Mutational analysis of a minibinder designed against Acinetobacter RecX

Target, the regulatory protein RecX from Acinetobacter: MYSNSDDQANKPLLTGTRLRSYAFALLTRKEYAKAELIEKLSLYAQDRDEVLALVEELSERQYQSDQRVAEMVLSSQIRKGKGPNRIKQALKHKQLDSNLILEDIQDVDWFEQAYQLKVKKFGTQIEKDPKQKAKQIRFLQYRGFDMNVIMKAISRTTEEE

Starting design, a minibinder of 85 residues: MDLKKVVKKIARMGKKAKTKEDFYNTLKYILEAGPKMSMKERKKLWKMMVGSKDPGMKKFLKTIRKNFPGDPEFSEKNMKKDPYD

Computed backbone of the complex, before any changes:
Amino acid sequence: MYSNSDDQANKPLLTGTRLRSYAFALLTRKEYAKAELIEKLSLYAQDRDEVLALVEELSERQYQSDQRVAEMVLSSQIRKGKGPNRIKQALKHKQLDSNLILEDIQDVDWFEQAYQLKVKKFGTQIEKDPKQKAKQIRFLQYRGFDMNVIMKAISRTTEEE
Amino acid sequence: MDLKKVVKKIARMGKKAKTKEDFYNTLKYILEAGPKMSMKERKKLWKMMVGSKDPGMKKFLKTIRKNFPGDPEFSEKNMKKDPYD
């Protein structure tokens, strides 16, 4: 297969068709949030305004989608045992609006998620010692769960399952 | 989505590709298929592409590496890694 360029080191920064092909290659491999794609392309692009216009076009065509990236972040963070506050932080880091998946976040049974994590880390027994109870609370807070959910999770008996 | 059919199409396009436009059209085909796929299917598609023994697919992936050598993401080693960790 022939290419017009075998050596990127001998060419100026990307513009025009080469920049577009690079964006397509990136998106072929994985999903990017809009902000991530802009910054990635800007590392190699000659003109940032051209990057902004290109990414807007790719988003309009659904080749890039913040919606799909937000859904991916939610599912990945839940799998890692994270609560809603850590998920919102992860979305913010990617410059994603959490409103894109607000209903999805609200539909998760955060009580069950917190409980399963508490059981995995500490067991099923209800802790009565105040110092050990505080340790469980701090752990779940760090994972991004709200206090009302935490208090229910650490007080849950196995019969409530 | 029939991922084996998609992989075969990409490999055929890679085998037949002669020009920069052909390379671009192969990328475009993949991007147009992408929104129709679940995330699980997209991960599987990439894994199937990089694991393919088909000469047309190997040619296509080599062209990606050659066109964007300054990005370590497209090194031979990193292209085989799961892009989503």
């Amino acid at each position: 297969m022939y290419s017009n360029s075998d050596d990127q080191a001998n060419k100026p920064l990307l513009t025009g068709t080469r920049l577009r092909s690079y964006a397509f290659a990136l998106l072929t491999r994985k999903e990017y949030a809009k902000a991530e794609l802009i910054e990635k392309l800007s590392l190699y692009a000659q003109d940032r305004d051209e990057v902004l216009a290109l990414v807007e076009e790719l988003s309009e065509r659904q080749y890039q989608s913040d919606q799909r990236v937000a859904e991916m972040v939610l599912s990945s963070q839940i799998r890692k045992g994270k609560g809603p506050n850590r998920i919102k932080q992860a979305l913010k880091h990617k410059q994603l609006d959490s409103n894109l998946i607000l209903e999805d976040i609200q539909d998760v049974d955060w009580f069950e998620q917190a409980y399963q994590l508490k059981v995995k880390k500490f067991g099923t027994q209800i802790e009565k010692d105040p110092k050990q109870k505080a340790k469980q609370i701090r752990f779940l807070q760090y994972r991004g769960f709200d206090m009302n959910v935490i208090m229910k999770a650490i007080s849950r008996t196995t019969e409530e399952e | 989505m029939d991922l084996k059919k998609v992989v075969k199409k990409i490999a055929r396009m890679g085998k037949k590709a002669k020009t920069k436009e052909d390379f671009y059209n192969t990328l475009k085909y993949i991007l147009e298929a992408g929104p129709k796929m679940s995330m699980k299917e997209r991960k599987k598609l990439w894994k199937m592409m990089v694991g393919s023994k088909d000469p047309g697919m190997k040619k296509f992936l080599k062209t990606i590496r050659k066109n964007f050598p300054g990005d370590p993401e497209f090194s031979e080693k990193n292209m085989k890694k799961d892009p989503y960790d």

The site is largely helical and centres on target residues R20 to R29. Binder helix 2 lies across target F24, A25 and T28 and extends to Q62 and Y63, while helix 3 meets target T28, R29, E31 and M72. The binder's C-terminal region, which makes contact mainly through loops, covers target Y22 and L26 and reaches the basic residues R29, K30 and K40.

All structures and binding effects described here are inferred by computation, not observed in experiments. Each variant is built on, and compared with, the best design so far, called the reference.

Variant 1. Carrying P35K, the binder is predicted to interact with the target more strongly than the starting design does. Binder P35, in helix 2, rests against target Q62. The lysine keeps that contact, adds packing on target Y63 and hydrogen bonds to the backbone of target R61. Elsewhere, binder E73 loses its hydrogen bond to target Y32. The gain may reflect the new contacts or the removal of proline, which lacks the amide hydrogen used in helical hydrogen bonding. P35K is carried forward in the new reference.

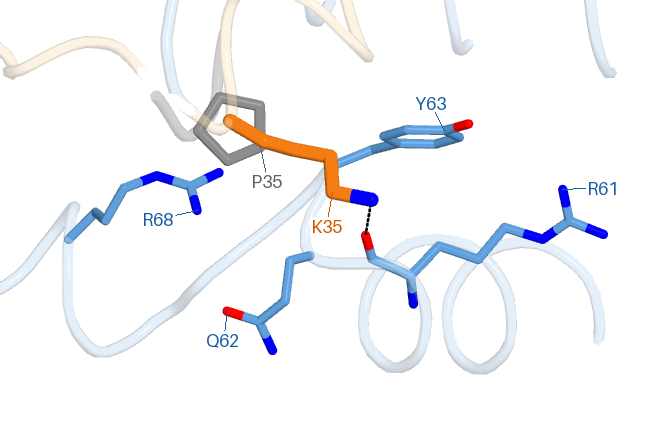
Binder mutation P35K, with the old side chain in gray, the new one in orange, and target R61, Q62, Y63 and R68 in blue. Throughout, dashed lines are the polar contacts of just the one model drawn; the text goes by what most predictions agree on, which may be fewer bonds.

Variant 2. In the presence of M79W, predicted binding appears unaffected. Binder M79, in helix 5, only grazes target R29, and the larger tryptophan does no more, although binder E73 regains its hydrogen bond to target Y32. Extra bulk probably offers little where it finds no surface to cover. The reference is unchanged.

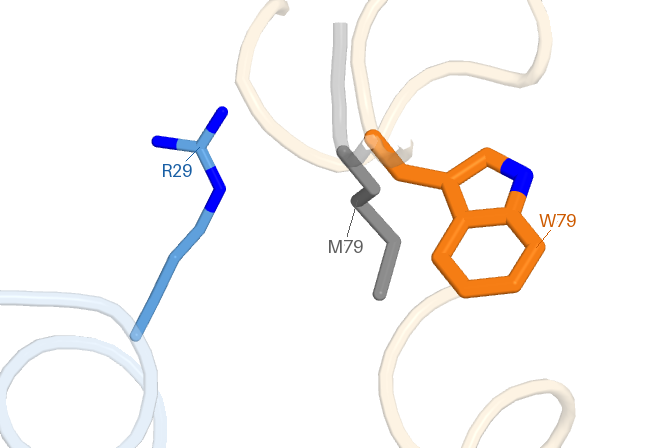
Binder mutation M79W beside target R29.

Variant 3. In our computational screen, I30L is predicted to weaken binding. Both isomers pack against target T28 from helix 2, but their surroundings differ. Binder L31 gains contact with target T28, and binder R42 and W46 hydrogen bond to the backbones of target L27 and T28, respectively. R42 also stops packing on target E31 and is no longer near the like charge of target R68. These changes do not readily explain the loss, though the β-branched isoleucine may fit this space better. I30 is retained.

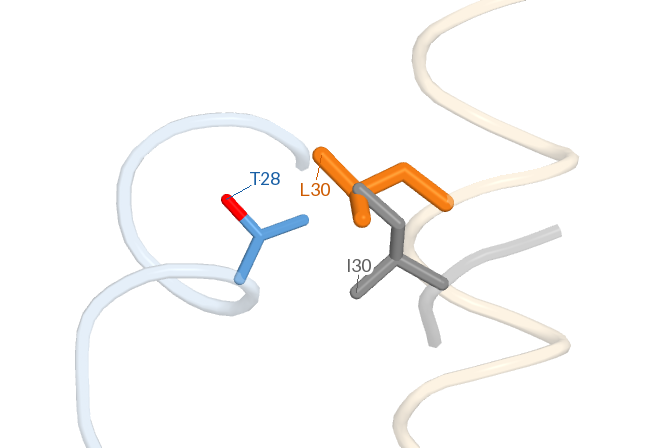
Binder mutation I30L beside target T28.

Variant 4. With K43R, the binder forms a modelled interaction that roughly matches that of the reference. Binder K43, in helix 3, lies near target R79, and arginine preserves this pairing of positive charges, so any repulsion presumably remains. Binder E73 gains a salt bridge to target K30 and a hydrogen bond to target Y32, without evident benefit. The mutation is not kept.

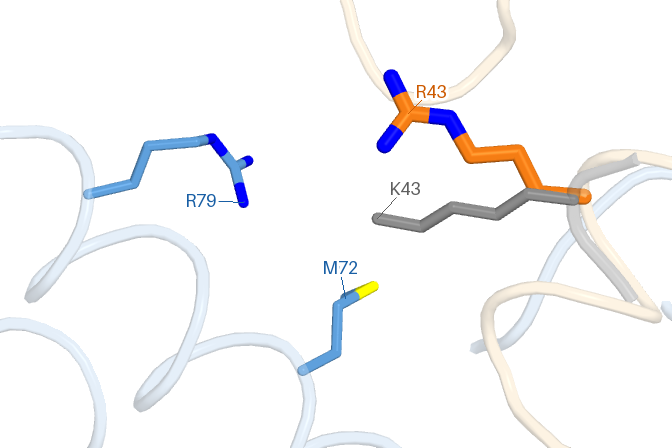
Binder mutation K43R with target M72 and R79.

Variant 5. With W46Y present, computed binding appears essentially unchanged. The helix 3 tryptophan lies against target T28 and R29, whereas tyrosine packs only on R29 and hydrogen bonds to it. Further hydrogen bonds link binder E73 to target Y32 and the backbone of binder M79 to target R29, while binder R42 loses its packing on target E31. The polar gains may offset the lost packing. W46 stays.

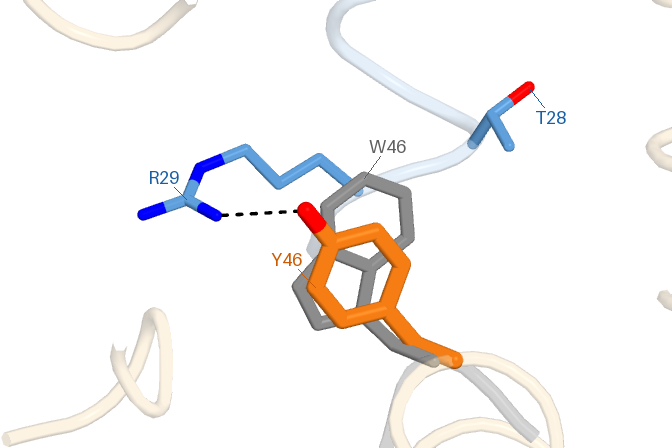
Binder mutation W46Y with target T28 and R29.

Variant 6. The screen predicts that E32A+N78F weakens binding. Binder E32, in helix 2, both packs against and hydrogen bonds to target Y63, which alanine scarcely reaches. Binder residue 78, in helix 5, bonds to target R29 through its backbone with either side chain, and binder E73 regains its bond to target Y32. Loss of the Y63 contacts is a plausible cause, but neither mutation is tested alone. Both are discarded.

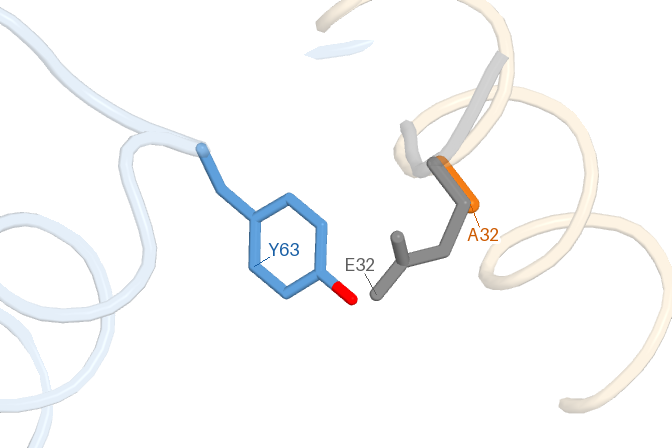
Binder mutation E32A beside target Y63.

Variant 7. Carrying G34K+M39L, the binder is expected to engage the target more strongly than the reference does. Binder G34, in helix 2, has no persistent target contact, whereas lysine hydrogen bonds to the backbone of target L27 and T28. Its ammonium group suits the carbonyls typically exposed near the end of a helix, and replacing glycine may also steady the binder's own helix. In helix 3, leucine keeps the methionine's contact with target M72 and exchanges target E31 for E71. Binder E73 gains a salt bridge to target K30 and a hydrogen bond to target Y32, while binder K35 and R42 lose packing on target Q62 and E31, respectively. The benefit cannot be assigned to either mutation alone, and both enter the reference.

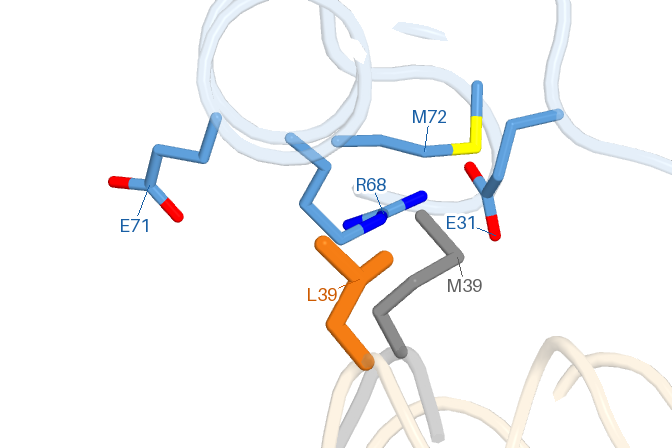
Binder mutation M39L with target E31, R68, E71 and M72.

Variant 8. In the presence of Y84T, modelled binding appears unaffected. Binder Y84, in the C-terminal loop, lies against target K30 and M72 and hydrogen bonds to the backbone of target E31. Threonine merely brushes M72. Binder L39 gains packing on target E31, while binder K43 and M49 lose contact with target M72 and T28, respectively. The tyrosine seems to contribute less than its contacts suggest, perhaps because chain ends tend to be mobile. The reference stands.

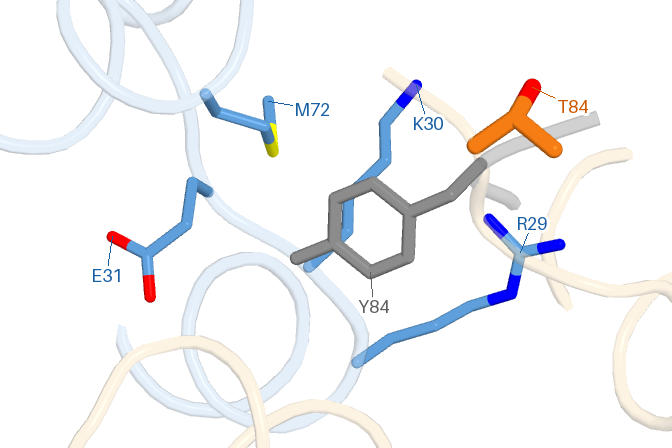
Binder mutation Y84T with target R29, K30, E31 and M72.

Variant 9. In the screen, K35T+Y84W is predicted to leave binding about the same. At binder position 35, threonine gives up the hydrogen bond to the target R61 backbone but touches target Q62 as well as Y63. At position 84, tryptophan packs on target E31 and M72 without the tyrosine's hydrogen bond. Unless the two mutations offset each other, the R61 bond is dispensable, which suggests that variant 1 may owe more to proline removal or Y63 packing. Neither mutation is adopted.

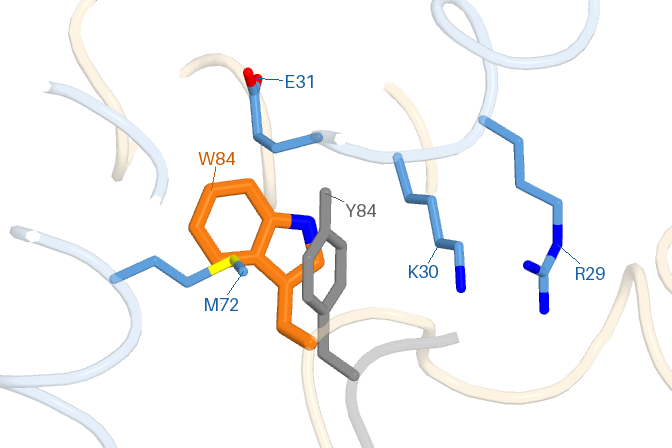
Binder mutation Y84W with target R29, K30, E31 and M72.

Variant 10. With F68Y, the binder's computed interaction is comparable to that of the reference. The loop residue F68 covers target S21, Y22 and A25. Tyrosine still packs on the latter two and adds hydrogen bonds to the backbone of target S21 and Y22. These bonds may only repay the cost of removing water from the hydroxyl group. F68 is retained.

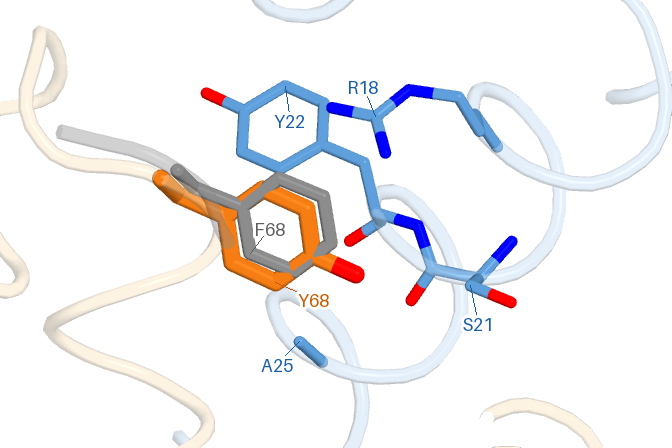
Binder mutation F68Y with target R18, S21, Y22 and A25.

Variant 11. With Y84L in place, predicted binding appears unaltered. Leucine keeps none of the tyrosine's contacts with target K30, E31 and M72. Binder L39 picks up packing on target E31, and binder E73 loses its salt bridge to target K30. As with threonine, the result implies that an aromatic ring is not required here. The mutation is not kept.

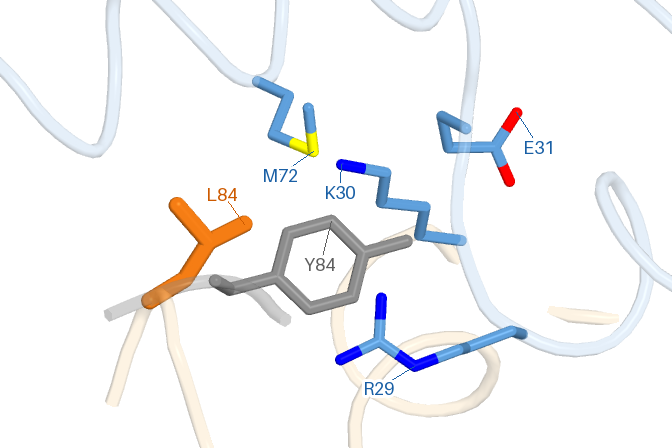
Binder mutation Y84L with target R29, K30, E31 and M72.

Variant 12. The screen predicts no appreciable change in binding for K35R. Arginine reproduces the lysine's hydrogen bond to the target R61 backbone and its packing on target Y63, as is reasonable for another long, flexible hydrogen bond donor. K35 remains in the reference.

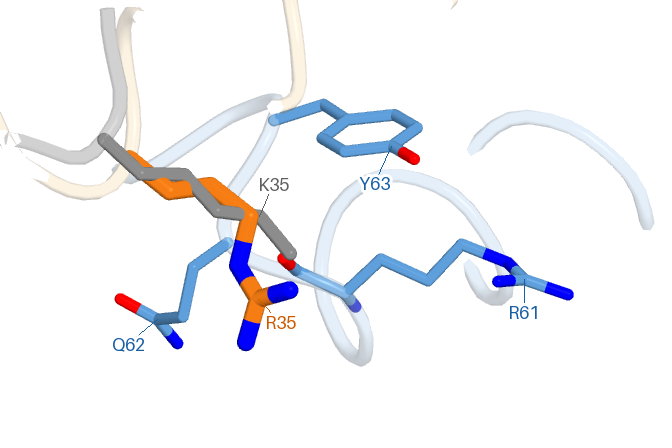
Binder mutation K35R with target R61, Q62 and Y63.

Variant 13. Carrying Y84K, the binder is predicted to hold the target about as well as the reference does. The tyrosine's contacts with target K30, E31 and M72 disappear, lysine forms no lasting replacement, and binder E73 again loses its salt bridge to target K30. Even a positive charge seems tolerated, probably because it can stay in solvent. Y84 is retained.

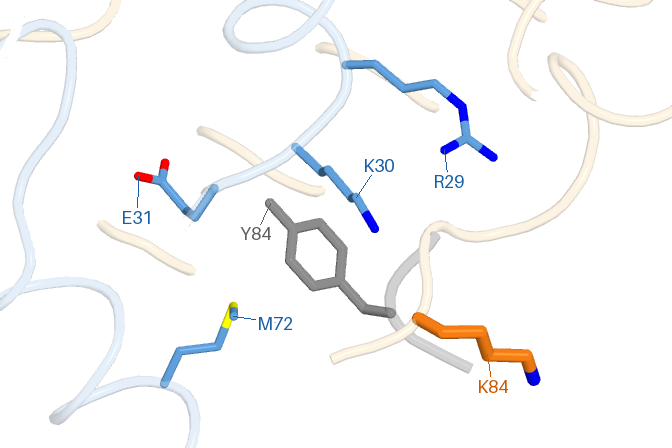
Binder mutation Y84K with target R29, K30, E31 and M72.

Variant 14. In the presence of Y24Q+P69W, computed binding appears unaffected. In helix 2, glutamine preserves the tyrosine's packing on target R20 and F24 and adds hydrogen bonds to target S21 and the target T17 backbone. The loop residue P69 only skims target K11, whereas tryptophan lies against target Y2 and S3 and bonds to the Y2 backbone. Binder K28 loses contact with target F24. Contacts with a probably flexible target terminus may be worth little, or the two mutations may cancel. Neither is carried forward.

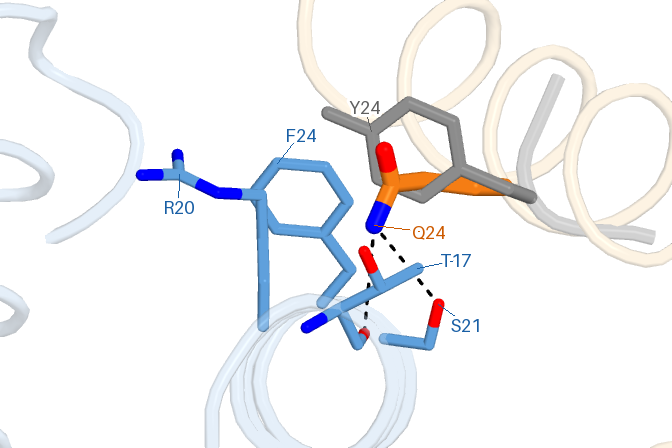
Binder mutation Y24Q with target T17, R20, S21 and F24.

Variant 15. In our screen, F74M is predicted to leave binding unchanged. The loop residue F74 contacts target Y22, A25 and L26, and methionine retains only A25 and L26. A flexible nonpolar side chain seems an adequate substitute for the ring, perhaps because binder F68 and D71 still cover target Y22. The reference keeps F74.

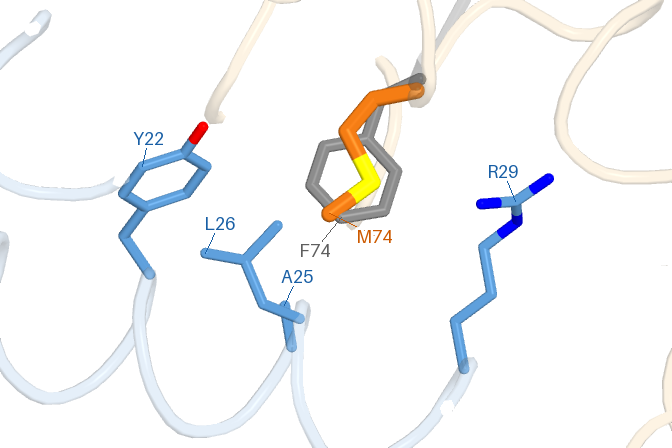
Binder mutation F74M with target Y22, A25, L26 and R29.

The best design overall is variant 7, which carries G34K+P35K+M39L relative to the start. It is predicted to bind far better than the starting design, and its interface is modelled with confidence.

Final design: MDLKKVVKKIARMGKKAKTKEDFYNTLKYILEAKKKMSLKERKKLWKMMVGSKDPGMKKFLKTIRKNFPGDPEFSEKNMKKDPYD

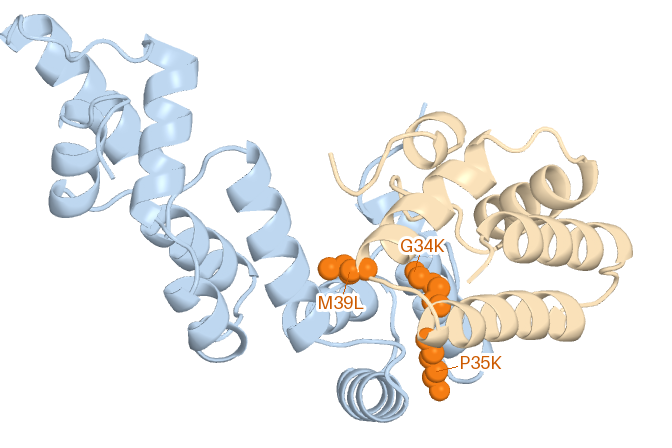
The final complex, with the target in pale blue, the binder in pale orange and the side chains changed by G34K+P35K+M39L as orange spheres.

Taken together, the predictions favor a binder that covers the target helix from S21 to T28 with nonpolar side chains, here binder L27, I30, L31, W46, F68 and F74. Isoleucine is preferred at position 30, while tyrosine is tolerated at 46 or 68 and methionine at 74. Around this core, acidic binder D71 and E73 face the basic patch of target R29, K30 and K40, and binder R42 pairs with target E31, although none of these three binder residues is varied.

Near target Y63, the models favor glutamate at binder position 32 and lysine or arginine at 35, where threonine may also serve. They also favor lysine at 34, reaching the target backbone, together with leucine at 39 against target M72. The choices to avoid are proline at 35, leucine at 30 and the combination E32A+N78F. Binder position 84 accepts widely different side chains, and neither extra bulk at 79 nor the added hydrogen bonds at 24, 46, 68 and 69 bring a predicted gain in the variants examined.